# Reading a nanobody interface with Providencia YciN, mutation by mutation

The target, protein YciN from Providencia (possibly just one domain of it): MQDNIQYITKDKLIEKANKIIQEHDDFIHGMFVDSVEQHRDTLVFKGEFFLDANGIPTTKSTAAFNMYKHLSHILSAQFHLK

The starting binder, a 124-residue nanobody: QVQLQESGGGLVQAGGSLRLSCTVSGRTSSNYIMGWFRQAAGKGREFVAAMDWSGSYPYHTDSVKGRFTISKDSAKNTMYLQMNSLKPEDTAVYYCAHMPVVITGGRETLLTNWGQGTQVTVSS

Backbone model:
Amino acid sequence: MQDNIQYITKDKLIEKANKIIQEHDDFIHGMFVDSVEQHRDTLVFKGEFFLDANGIPTTKSTAAFNMYKHLSHILSAQFHLK
Amino acid sequence: QVQLQESGGGLVQAGGSLRLSCTVSGRTSSNYIMGWFRQAAGKGREFVAAMDWSGSYPYHTDSVKGRFTISKDSAKNTMYLQMNSLKPEDTAVYYCAHMPVVITGGRETLLTNWGQGTQVTVSS
């Protein structure tokens, strides 16, 4: 009953997501999202993944996965891409 | 302790499809990344796709987005890379990777366990 889905543009949603990231206790310098896709009822965010110089994920990559999954959980309950 | 067995590589015409498989055996932790990497002749290893330990949040590099899809079948302990609309520049040895987070001296590190690699060759 509190789940009112709002339709939103990609640009506005990315803006909201990055504000959440920057204010989050687990923020890491350089962490951001630059894209979002709708997959059924789920929003999937993509952004900085913190690959090292050899193209290998780092522990910051797991932090990024956790943050972008968090964004998916909270924002998919509120928004759907137009 | 973890063993990765890759399969599904081969020779395919441009525009064709392949599905790579990576079967995981041995003990796995609950905090890891599974991924696919590739290495073309004379080049460094390139990240292709990854997913979290649950398999519910896939991530793909831009060059393969829309063409490749990472997924898993938890009942079979198998990760997949579905490769569609293949191009000659996709020619490479493809590696499955298991990347658990470990804590050493209070610091987190991400270790990488590699599969043996499987050759994908896309002819024009």
């Amino acid at each position: 009953m509190q789940d009112n889905i709002q339709y939103i543009t990609k640009d506005k949603l990315i803006e909201k997501a990055n504000k959440i990231i920057q204010e989050h206790d687990d923020f890491i310098h350089g962490m951001f999202v630059d894209s979002v896709e709708q997959h059924r009822d789920t929003l999937v965010f993509k952004g900085e993944f913190f690959l090292d110089a050899n193209g290998i994920p780092t522990t910051k990559s797991t932090a990024a996965f956790n943050m972008y999954k968090h964004l998916s959980h909270i924002l998919s309950a509120q928004f759907h891409l137009k | 302790q973890v063993q990765l067995q890759e399969s599904g590589g081969g020779l395919v015409q441009a525009g064709g499809s392949l599905r790579l498989s990576c079967t995981v055996s041995g003990r796995t932790s609950s905090n890891y990344i599974m991924g696919w990497f590739r290495q073309a002749a004379g080049k460094g290893r390139e990240f292709v796709a990854a997913m979290d330990w649950s398999g519910s949040y896939p991530y793909h590099t831009d060059s393969v987005k829309g063409r490749f899809t990472i997924s898993k079948d938890s009942a079979k302990n198998t990760m997949y890379l579905q490769m569609n609309s293949l191009k000659p520049e996709d020619t490479a040895v493809y590696y499955c990777a298991h990347m658990p987070v470990v804590i050493t001296g209070g610091r987190e590190t991400l270790l990488t366990n590699w599969g043996q690699g499987t050759q994908v060759t896309v002819s024009s």

Residues are numbered sequentially along each chain, not by an antibody scheme. Every verdict on binding comes from a predicted rating of the interface, and the structures too are computed rather than measured.

The site on the target combines a strand (Val44 to Lys46), loop residues (Phe49, Leu51 and Gly55 to Thr58) and a helical face running from Thr59 to Ser72. The starting nanobody meets the loops with framework residues Phe37 and Phe47, and Ile33 of CDR1 rests on the helix. CDR2 reaches the target's Val44, Phe49, Phe65, Tyr68 and Lys69, while CDR3 covers Pro57, Thr58, Thr59 and Thr62.

At each step, a script mutates the baseline, meaning the best design so far, and the variant is compared with it.

## Step 1: S56W/M99V

S56W/M99V is predicted to weaken binding. In the baseline, Ser56 of CDR2 has no consistent contact, while Met99 of CDR3 lies against the target's Pro57. The variant cannot be placed with confidence, so its contacts are unknown. A short, branched valine might fail to reach the proline, or tryptophan might crowd CDR2. Neither is kept.

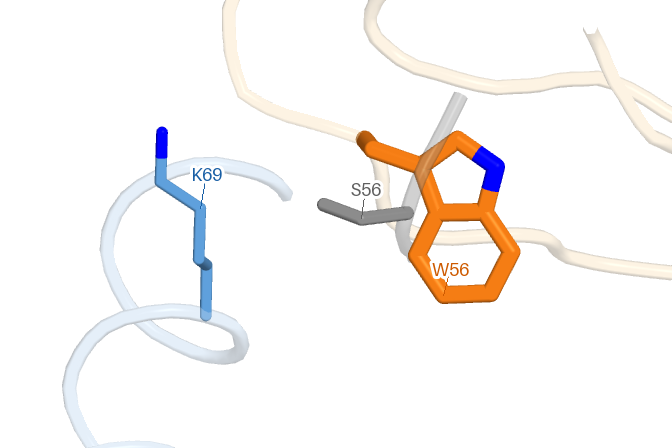
S56W near the target's Lys69, with the old side chain in gray, the new one in orange and target residues in blue. Dashes in these pictures mark polar contacts in a single prediction; the description keeps to bonds found in a majority of the models.

## Step 2: A50D/Y57D

A50D/Y57D scores far below the baseline. Both CDR2 positions face hydrophobic parts of the target: Ala50 meets Phe49, and Tyr57 meets Val44, Phe65 and Tyr68. No reliable pose emerges, but burying carboxylates against such surfaces would mean stripping away their water with little in return. The starting design stays.

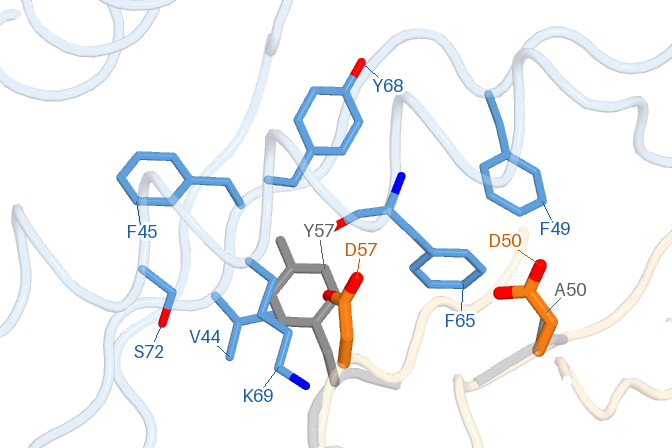
A50D/Y57D laid onto the earlier pose, with target residues including Val44, Phe49, Phe65 and Tyr68.

## Step 3: V101Y

V101Y is expected to hurt. Val101 in CDR3 sits against Thr62 on the target's helix, and with tyrosine there the binding pose becomes uncertain. This mutation comes alone, so the loss belongs to it. Perhaps a spot that suits a compact valine has no room for a phenol ring. Valine remains.

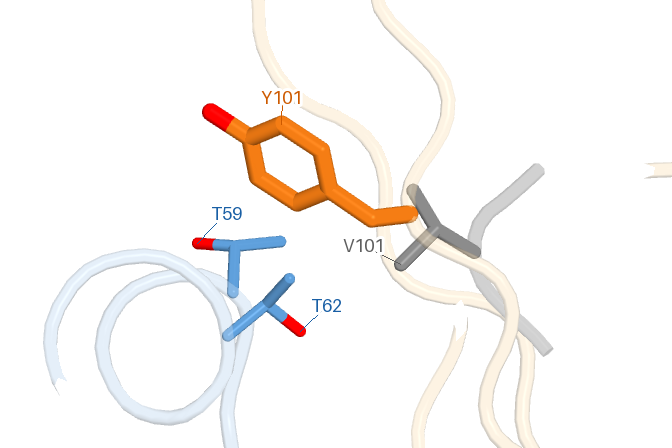
V101Y beside the target's Thr59 and Thr62.

## Step 4: M99T/G105N

The CDR3 pair M99T/G105N is predicted to be harmful and is dropped. Gly105 has no lasting contact to lose, whereas Met99 covers the target's Pro57. The variant has no dependable pose to inspect. Still, both replacements of Met99 so far are short and branched, hinting that methionine's flexible reach matters.

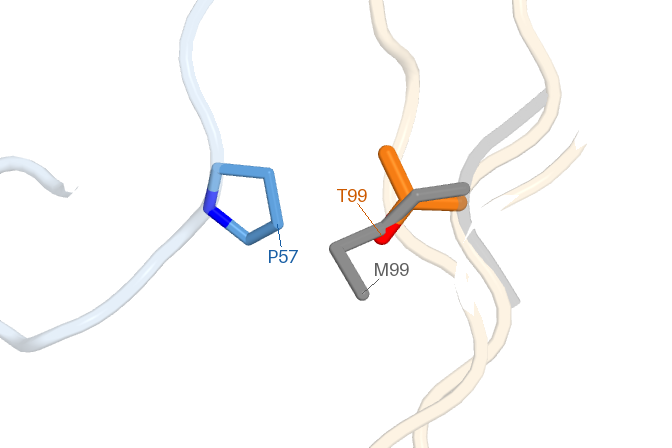
M99T next to the target's Pro57.

## Step 5: D52A/Y59V

With D52A/Y59V, predicted binding weakens sharply. In the baseline's CDR2, Asp52 forms a salt bridge with the target's Lys69, and Tyr59 leans on Phe49. The pair removes both a charge and an aromatic ring, and the model no longer settles on a pose. Either loss could matter, and both original residues stay.

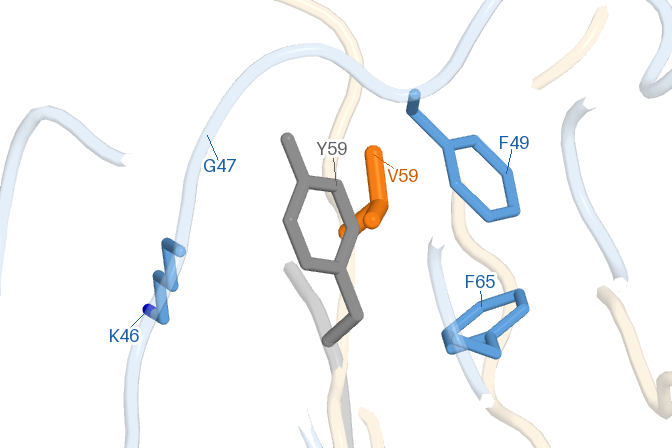
Y59V with the target's Lys46, Gly47, Phe49 and Phe65.

## Step 6: S54E/Y57V

S54E/Y57V is predicted to strengthen binding. Ser54 in CDR2 offered the target's Lys69 a hydrogen bond; Glu54 lies along that lysine and forms a salt bridge with it. Val57 gives up the tyrosine's contact with Val44, keeps Phe65 and Tyr68, and adds Lys69.

Charge pairing and a more compact neighbor could each help, and the two cannot be separated here. Both enter the baseline.

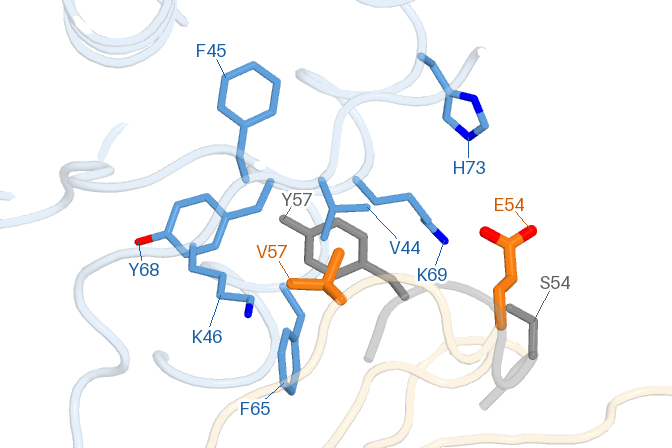
S54E/Y57V among target residues including Val44, Phe65, Tyr68 and Lys69.

## Step 7: D52E/L110F

D52E/L110F falls far below the new baseline in score. At this stage, Asp52 in CDR2 rests against the target's Phe65, and Leu110 in CDR3 against Pro57 and Thr58. Both mutations keep the general chemistry but add bulk, which a close fit may not allow. Without a trustworthy pose, the contacts cannot say which is responsible. The pair is discarded.

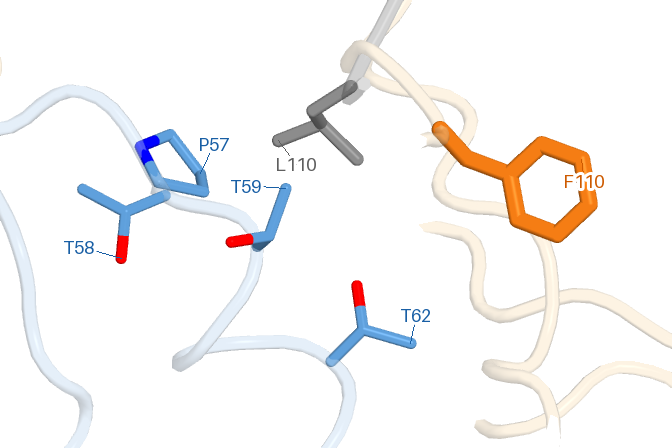
L110F with the target's Pro57, Thr58, Thr59 and Thr62.

## Step 8: V101L/T109S

V101L/T109S is expected to hurt badly, so the baseline holds. Within CDR3, Val101 contacts the target's Thr62, while Thr109 only grazes Thr59. The variant's placement is unresolved. Given step 3, a plausible reading is that even leucine is the wrong shape for position 101, although the serine may contribute.

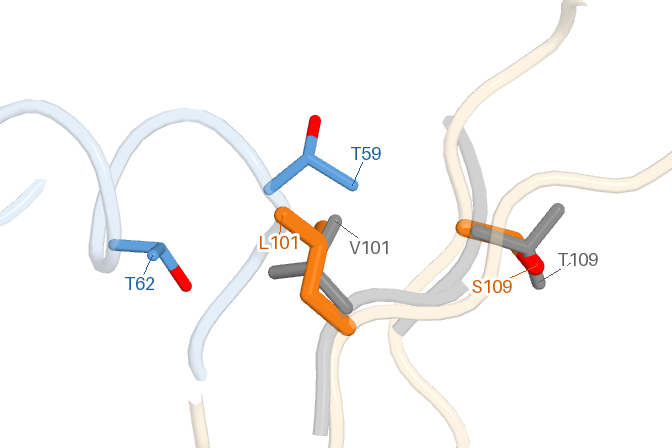
V101L/T109S near the target's Thr59 and Thr62.

## Step 9: P58D

P58D is predicted to strengthen binding by a wide margin. Pro58 in CDR2 only brushed the target's Val44, Lys46 and Phe65. Asp58 forms a salt bridge with Lys46, on the strand.

As a lone mutation it earns the credit, probably by giving a nearby positive charge a partner, though removing proline may also relax the backbone. Asp58 joins the baseline.

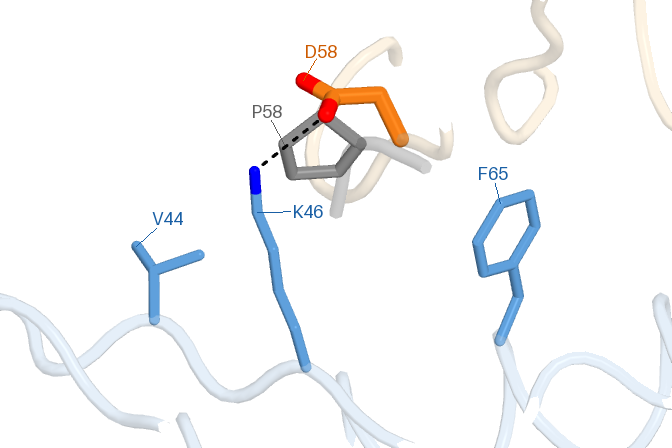
P58D with the target's Val44, Lys46 and Phe65.

## Step 10: W53P/S56M

W53P/S56M is predicted to be helpful, and both CDR2 mutations are carried forward. Trp53 made glancing contact with the target's Asn66 and Lys69, and Pro53 just skims Lys69. Met56 lies against Lys69, as Ser56 does by this stage.

The contacts change too little to explain the gain. Proline might stiffen the loop, and methionine might better cover the lysine's hydrocarbon stem, but neither is tested alone.

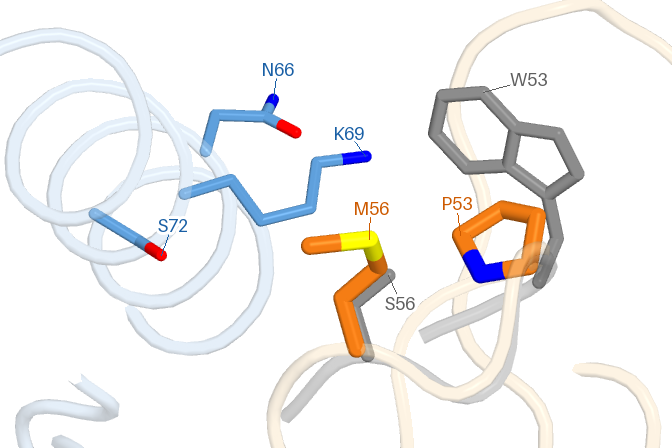
W53P/S56M beside the target's Asn66, Lys69 and Ser72.

## Step 11: T109V

T109V is predicted to be harmless, scoring about level with the baseline. Valine has nearly threonine's shape, with a methyl in place of the hydroxyl, and either residue makes only slight contact with the target's Thr59. That CDR3 hydroxyl appears to add little. With no gain, Thr109 stays.

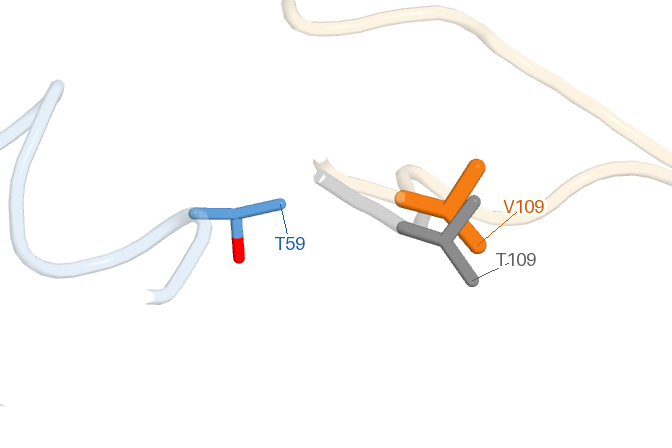
T109V near the target's Thr59.

## Step 12: V101D/T109S

V101D/T109S is predicted to weaken binding severely. Val101 now touches the target's Thr59 and Thr62; aspartate keeps only Thr62, and Ser109 loses the faint contact with Thr59. Elsewhere, the binder's Ala50 leaves Phe49 and Leu110 leaves Pro57, although Phe37 picks up Ile56.

A charge in a spot suited to valine is the likelier cause, but T109S is never tried alone. Neither is adopted.

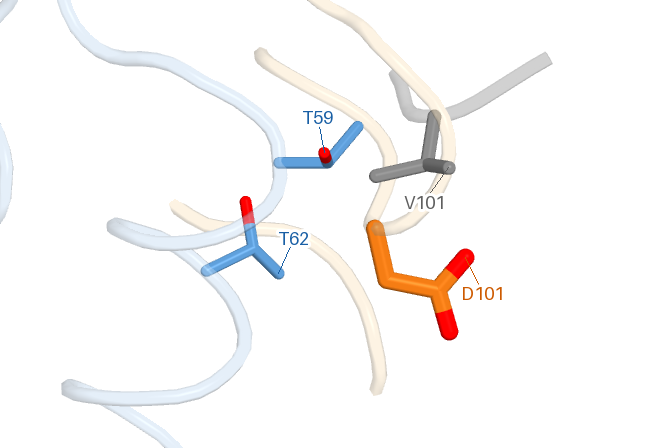
V101D against the target's Thr59 and Thr62.

## Step 13: A50K/D52Q

A50K/D52Q is expected to do major harm. In the baseline's CDR2, Ala50 nestles against the target's Phe49 and Phe65, while Asp52 touches Phe65 and forms a salt bridge with Lys69. The variant yields no convincing pose and is set aside. Lysine probably brings too much length and charge to the aromatic patch, and neutral glutamine cannot replace the ion pair.

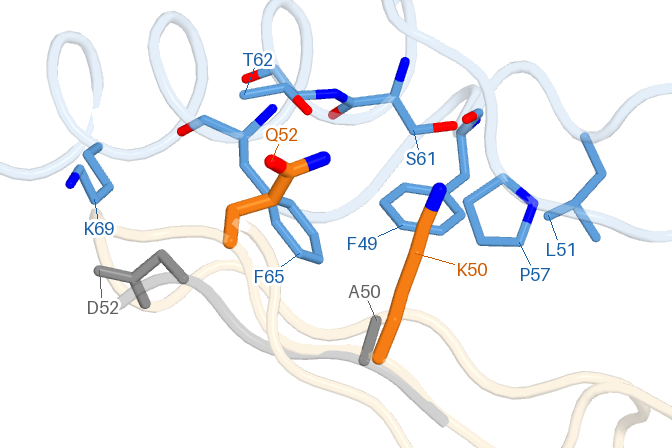
A50K/D52Q laid onto the earlier pose, with target residues including Phe49, Phe65 and Lys69.

## Step 14: G105N

On its own, G105N leaves predicted binding essentially unchanged. Neither glycine nor asparagine at this CDR3 position keeps in contact with the target. That points toward M99T as the trouble in step 4, although the baseline has changed since then. Gly105 is retained.

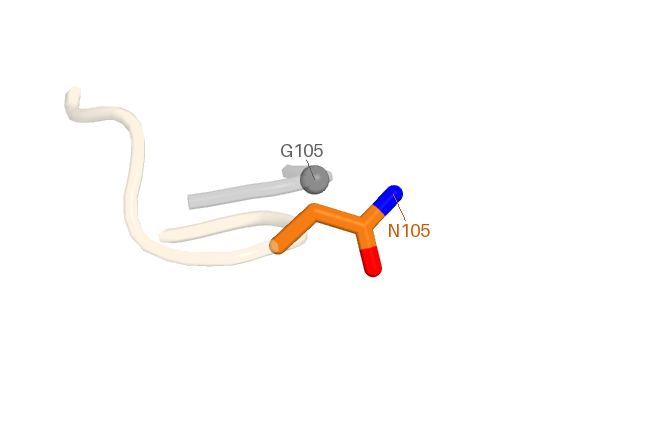
G105N, with no target residue close enough to be drawn.

## Step 15: L110F

L110F alone scores about the same as the baseline. Phenylalanine covers the same target residues as leucine: Pro57, Thr58 and Thr59. The binder's Phe37 and Phe47 gain contact with Ile56, and Glu108 gains a hydrogen bond to Thr59, yet these extras bring no clear benefit.

Leu110 stays. Since the ring is tolerated here, D52E becomes the main suspect for step 7, albeit on an earlier baseline.

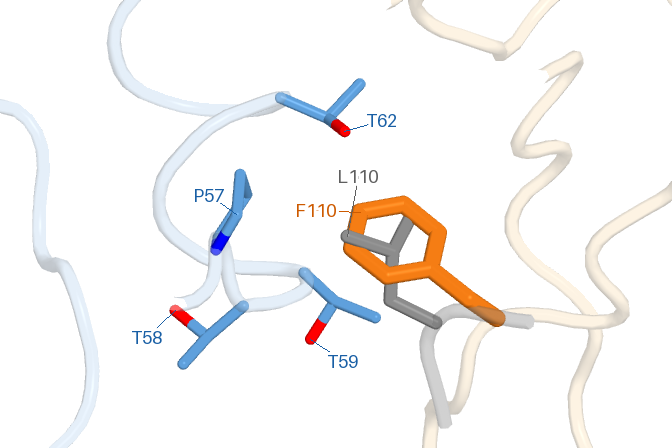
L110F against the target's Pro57, Thr58, Thr59 and Thr62.

## Step 16: V57Y/E108G

V57Y/E108G is predicted to be harmful. The restored Tyr57 in CDR2 keeps valine's partners, regains the target's Val44 and hydrogen-bonds to Ser72. In CDR3, Gly108 only grazes Thr59, as Glu108 did. Meanwhile, the binder's Ala50 and Tyr59 lose Phe65 and Asp52 loses its packing against Lys69, while Phe37 gains Ile56.

The larger ring may win its own contacts at its neighbors' expense, or glycine may loosen CDR3. The baseline keeps Val57 and Glu108.

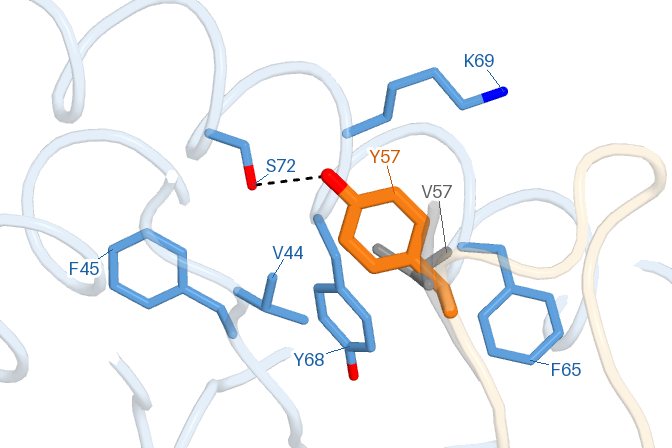
V57Y among target residues including Val44, Phe65, Tyr68, Lys69 and Ser72.

## Step 17: E108S/L110S

E108S/L110S lands far below the baseline in score and is not kept. Position 108 remains in marginal contact with the target's Thr59, but Ser110 loses leucine's hold on Pro57, Thr58 and Thr59. The changes extend to CDR2, where Ala50 leaves Phe49 and both Asp52 and Glu54 lose their salt bridges to Lys69. This suggests that a hydrophobic residue at 110 helps seat the whole nanobody.

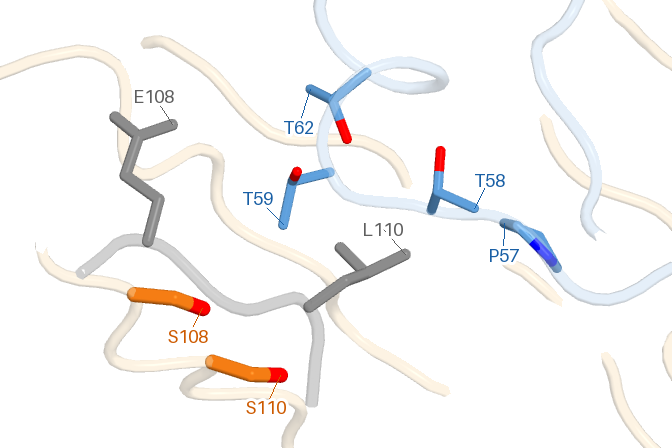
E108S/L110S with the target's Pro57, Thr58, Thr59 and Thr62.

## Step 18: I33L/L110W

I33L/L110W is predicted to weaken binding greatly. The pose shifts, and Leu33 in CDR1 meets the target's Phe49 and Pro57 where isoleucine met Thr62 and Phe65. Trp110 touches Phe49, Pro57, Thr58 and Ser61, and hydrogen-bonds to Thr62 and the backbone of Thr58. The binder's Asn31 gains Phe65 and a hydrogen bond to Lys69, and Phe37 gains Ile56.

However, the binder's Phe47 loses Phe49 and Pro57, and Ala50 loses Phe49. Tryptophan's bulk or leucine's different branching may force a poorer overall fit. The baseline stands.

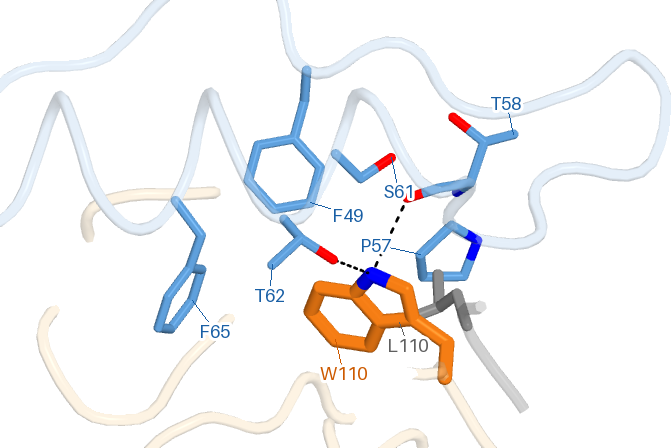
L110W with the old binder laid onto the new pose, near target residues including Phe49, Pro57, Thr58, Ser61 and Thr62.

## What this target wants from a binder

The best design is the one from step 10: QVQLQESGGGLVQAGGSLRLSCTVSGRTSSNYIMGWFRQAAGKGREFVAAMDPEGMVDYHTDSVKGRFTISKDSAKNTMYLQMNSLKPEDTAVYYCAHMPVVITGGRETLLTNWGQGTQVTVSS

It carries W53P/S54E/S56M/Y57V/P58D, all in CDR2. It scores far above the start, and its interface is predicted with confidence.

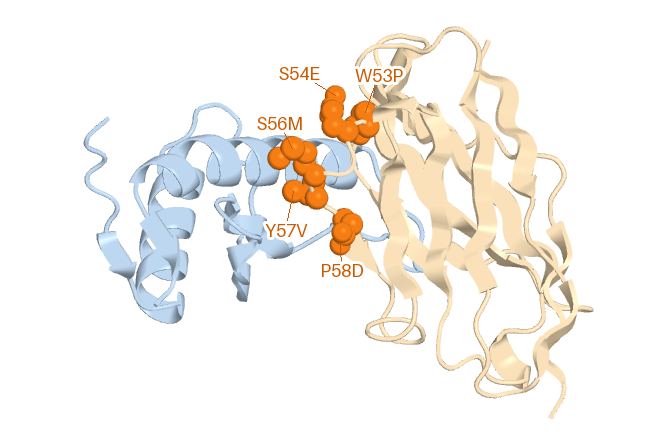
The final complex, with the target in pale blue, the binder in pale orange and the side chains that differ from the start as orange spheres.

The predictions favor acidic partners for the target's lysines. Binder Asp58 pairs with Lys46 and gives the clearest single gain. Asp52 and Glu54 pair with Lys69, with Met56 and Val57 alongside and Pro53 nearby. Every variant that replaces Asp52 fares much worse, though each also carries a second mutation.

On the target's hydrophobic patch of Phe49, Leu51, Phe65 and Tyr68, the models favor the uncharged side chains of binder Ile33, Phe47, Ala50, Val57 and Tyr59. From Pro57 to Thr62, they favor a long, flexible Met99, a compact Val101 and leucine or phenylalanine at 110. Binder positions 105 and 109 tolerate the modest changes tried alone.

The predictions argue against charge at binder positions 50, 57 and 101, extra bulk at 101, short side chains at 99, and serine or tryptophan at 110, with most of that evidence coming from paired mutations. They also warn against judging a side chain by its own new contacts, since its neighbors may lose theirs.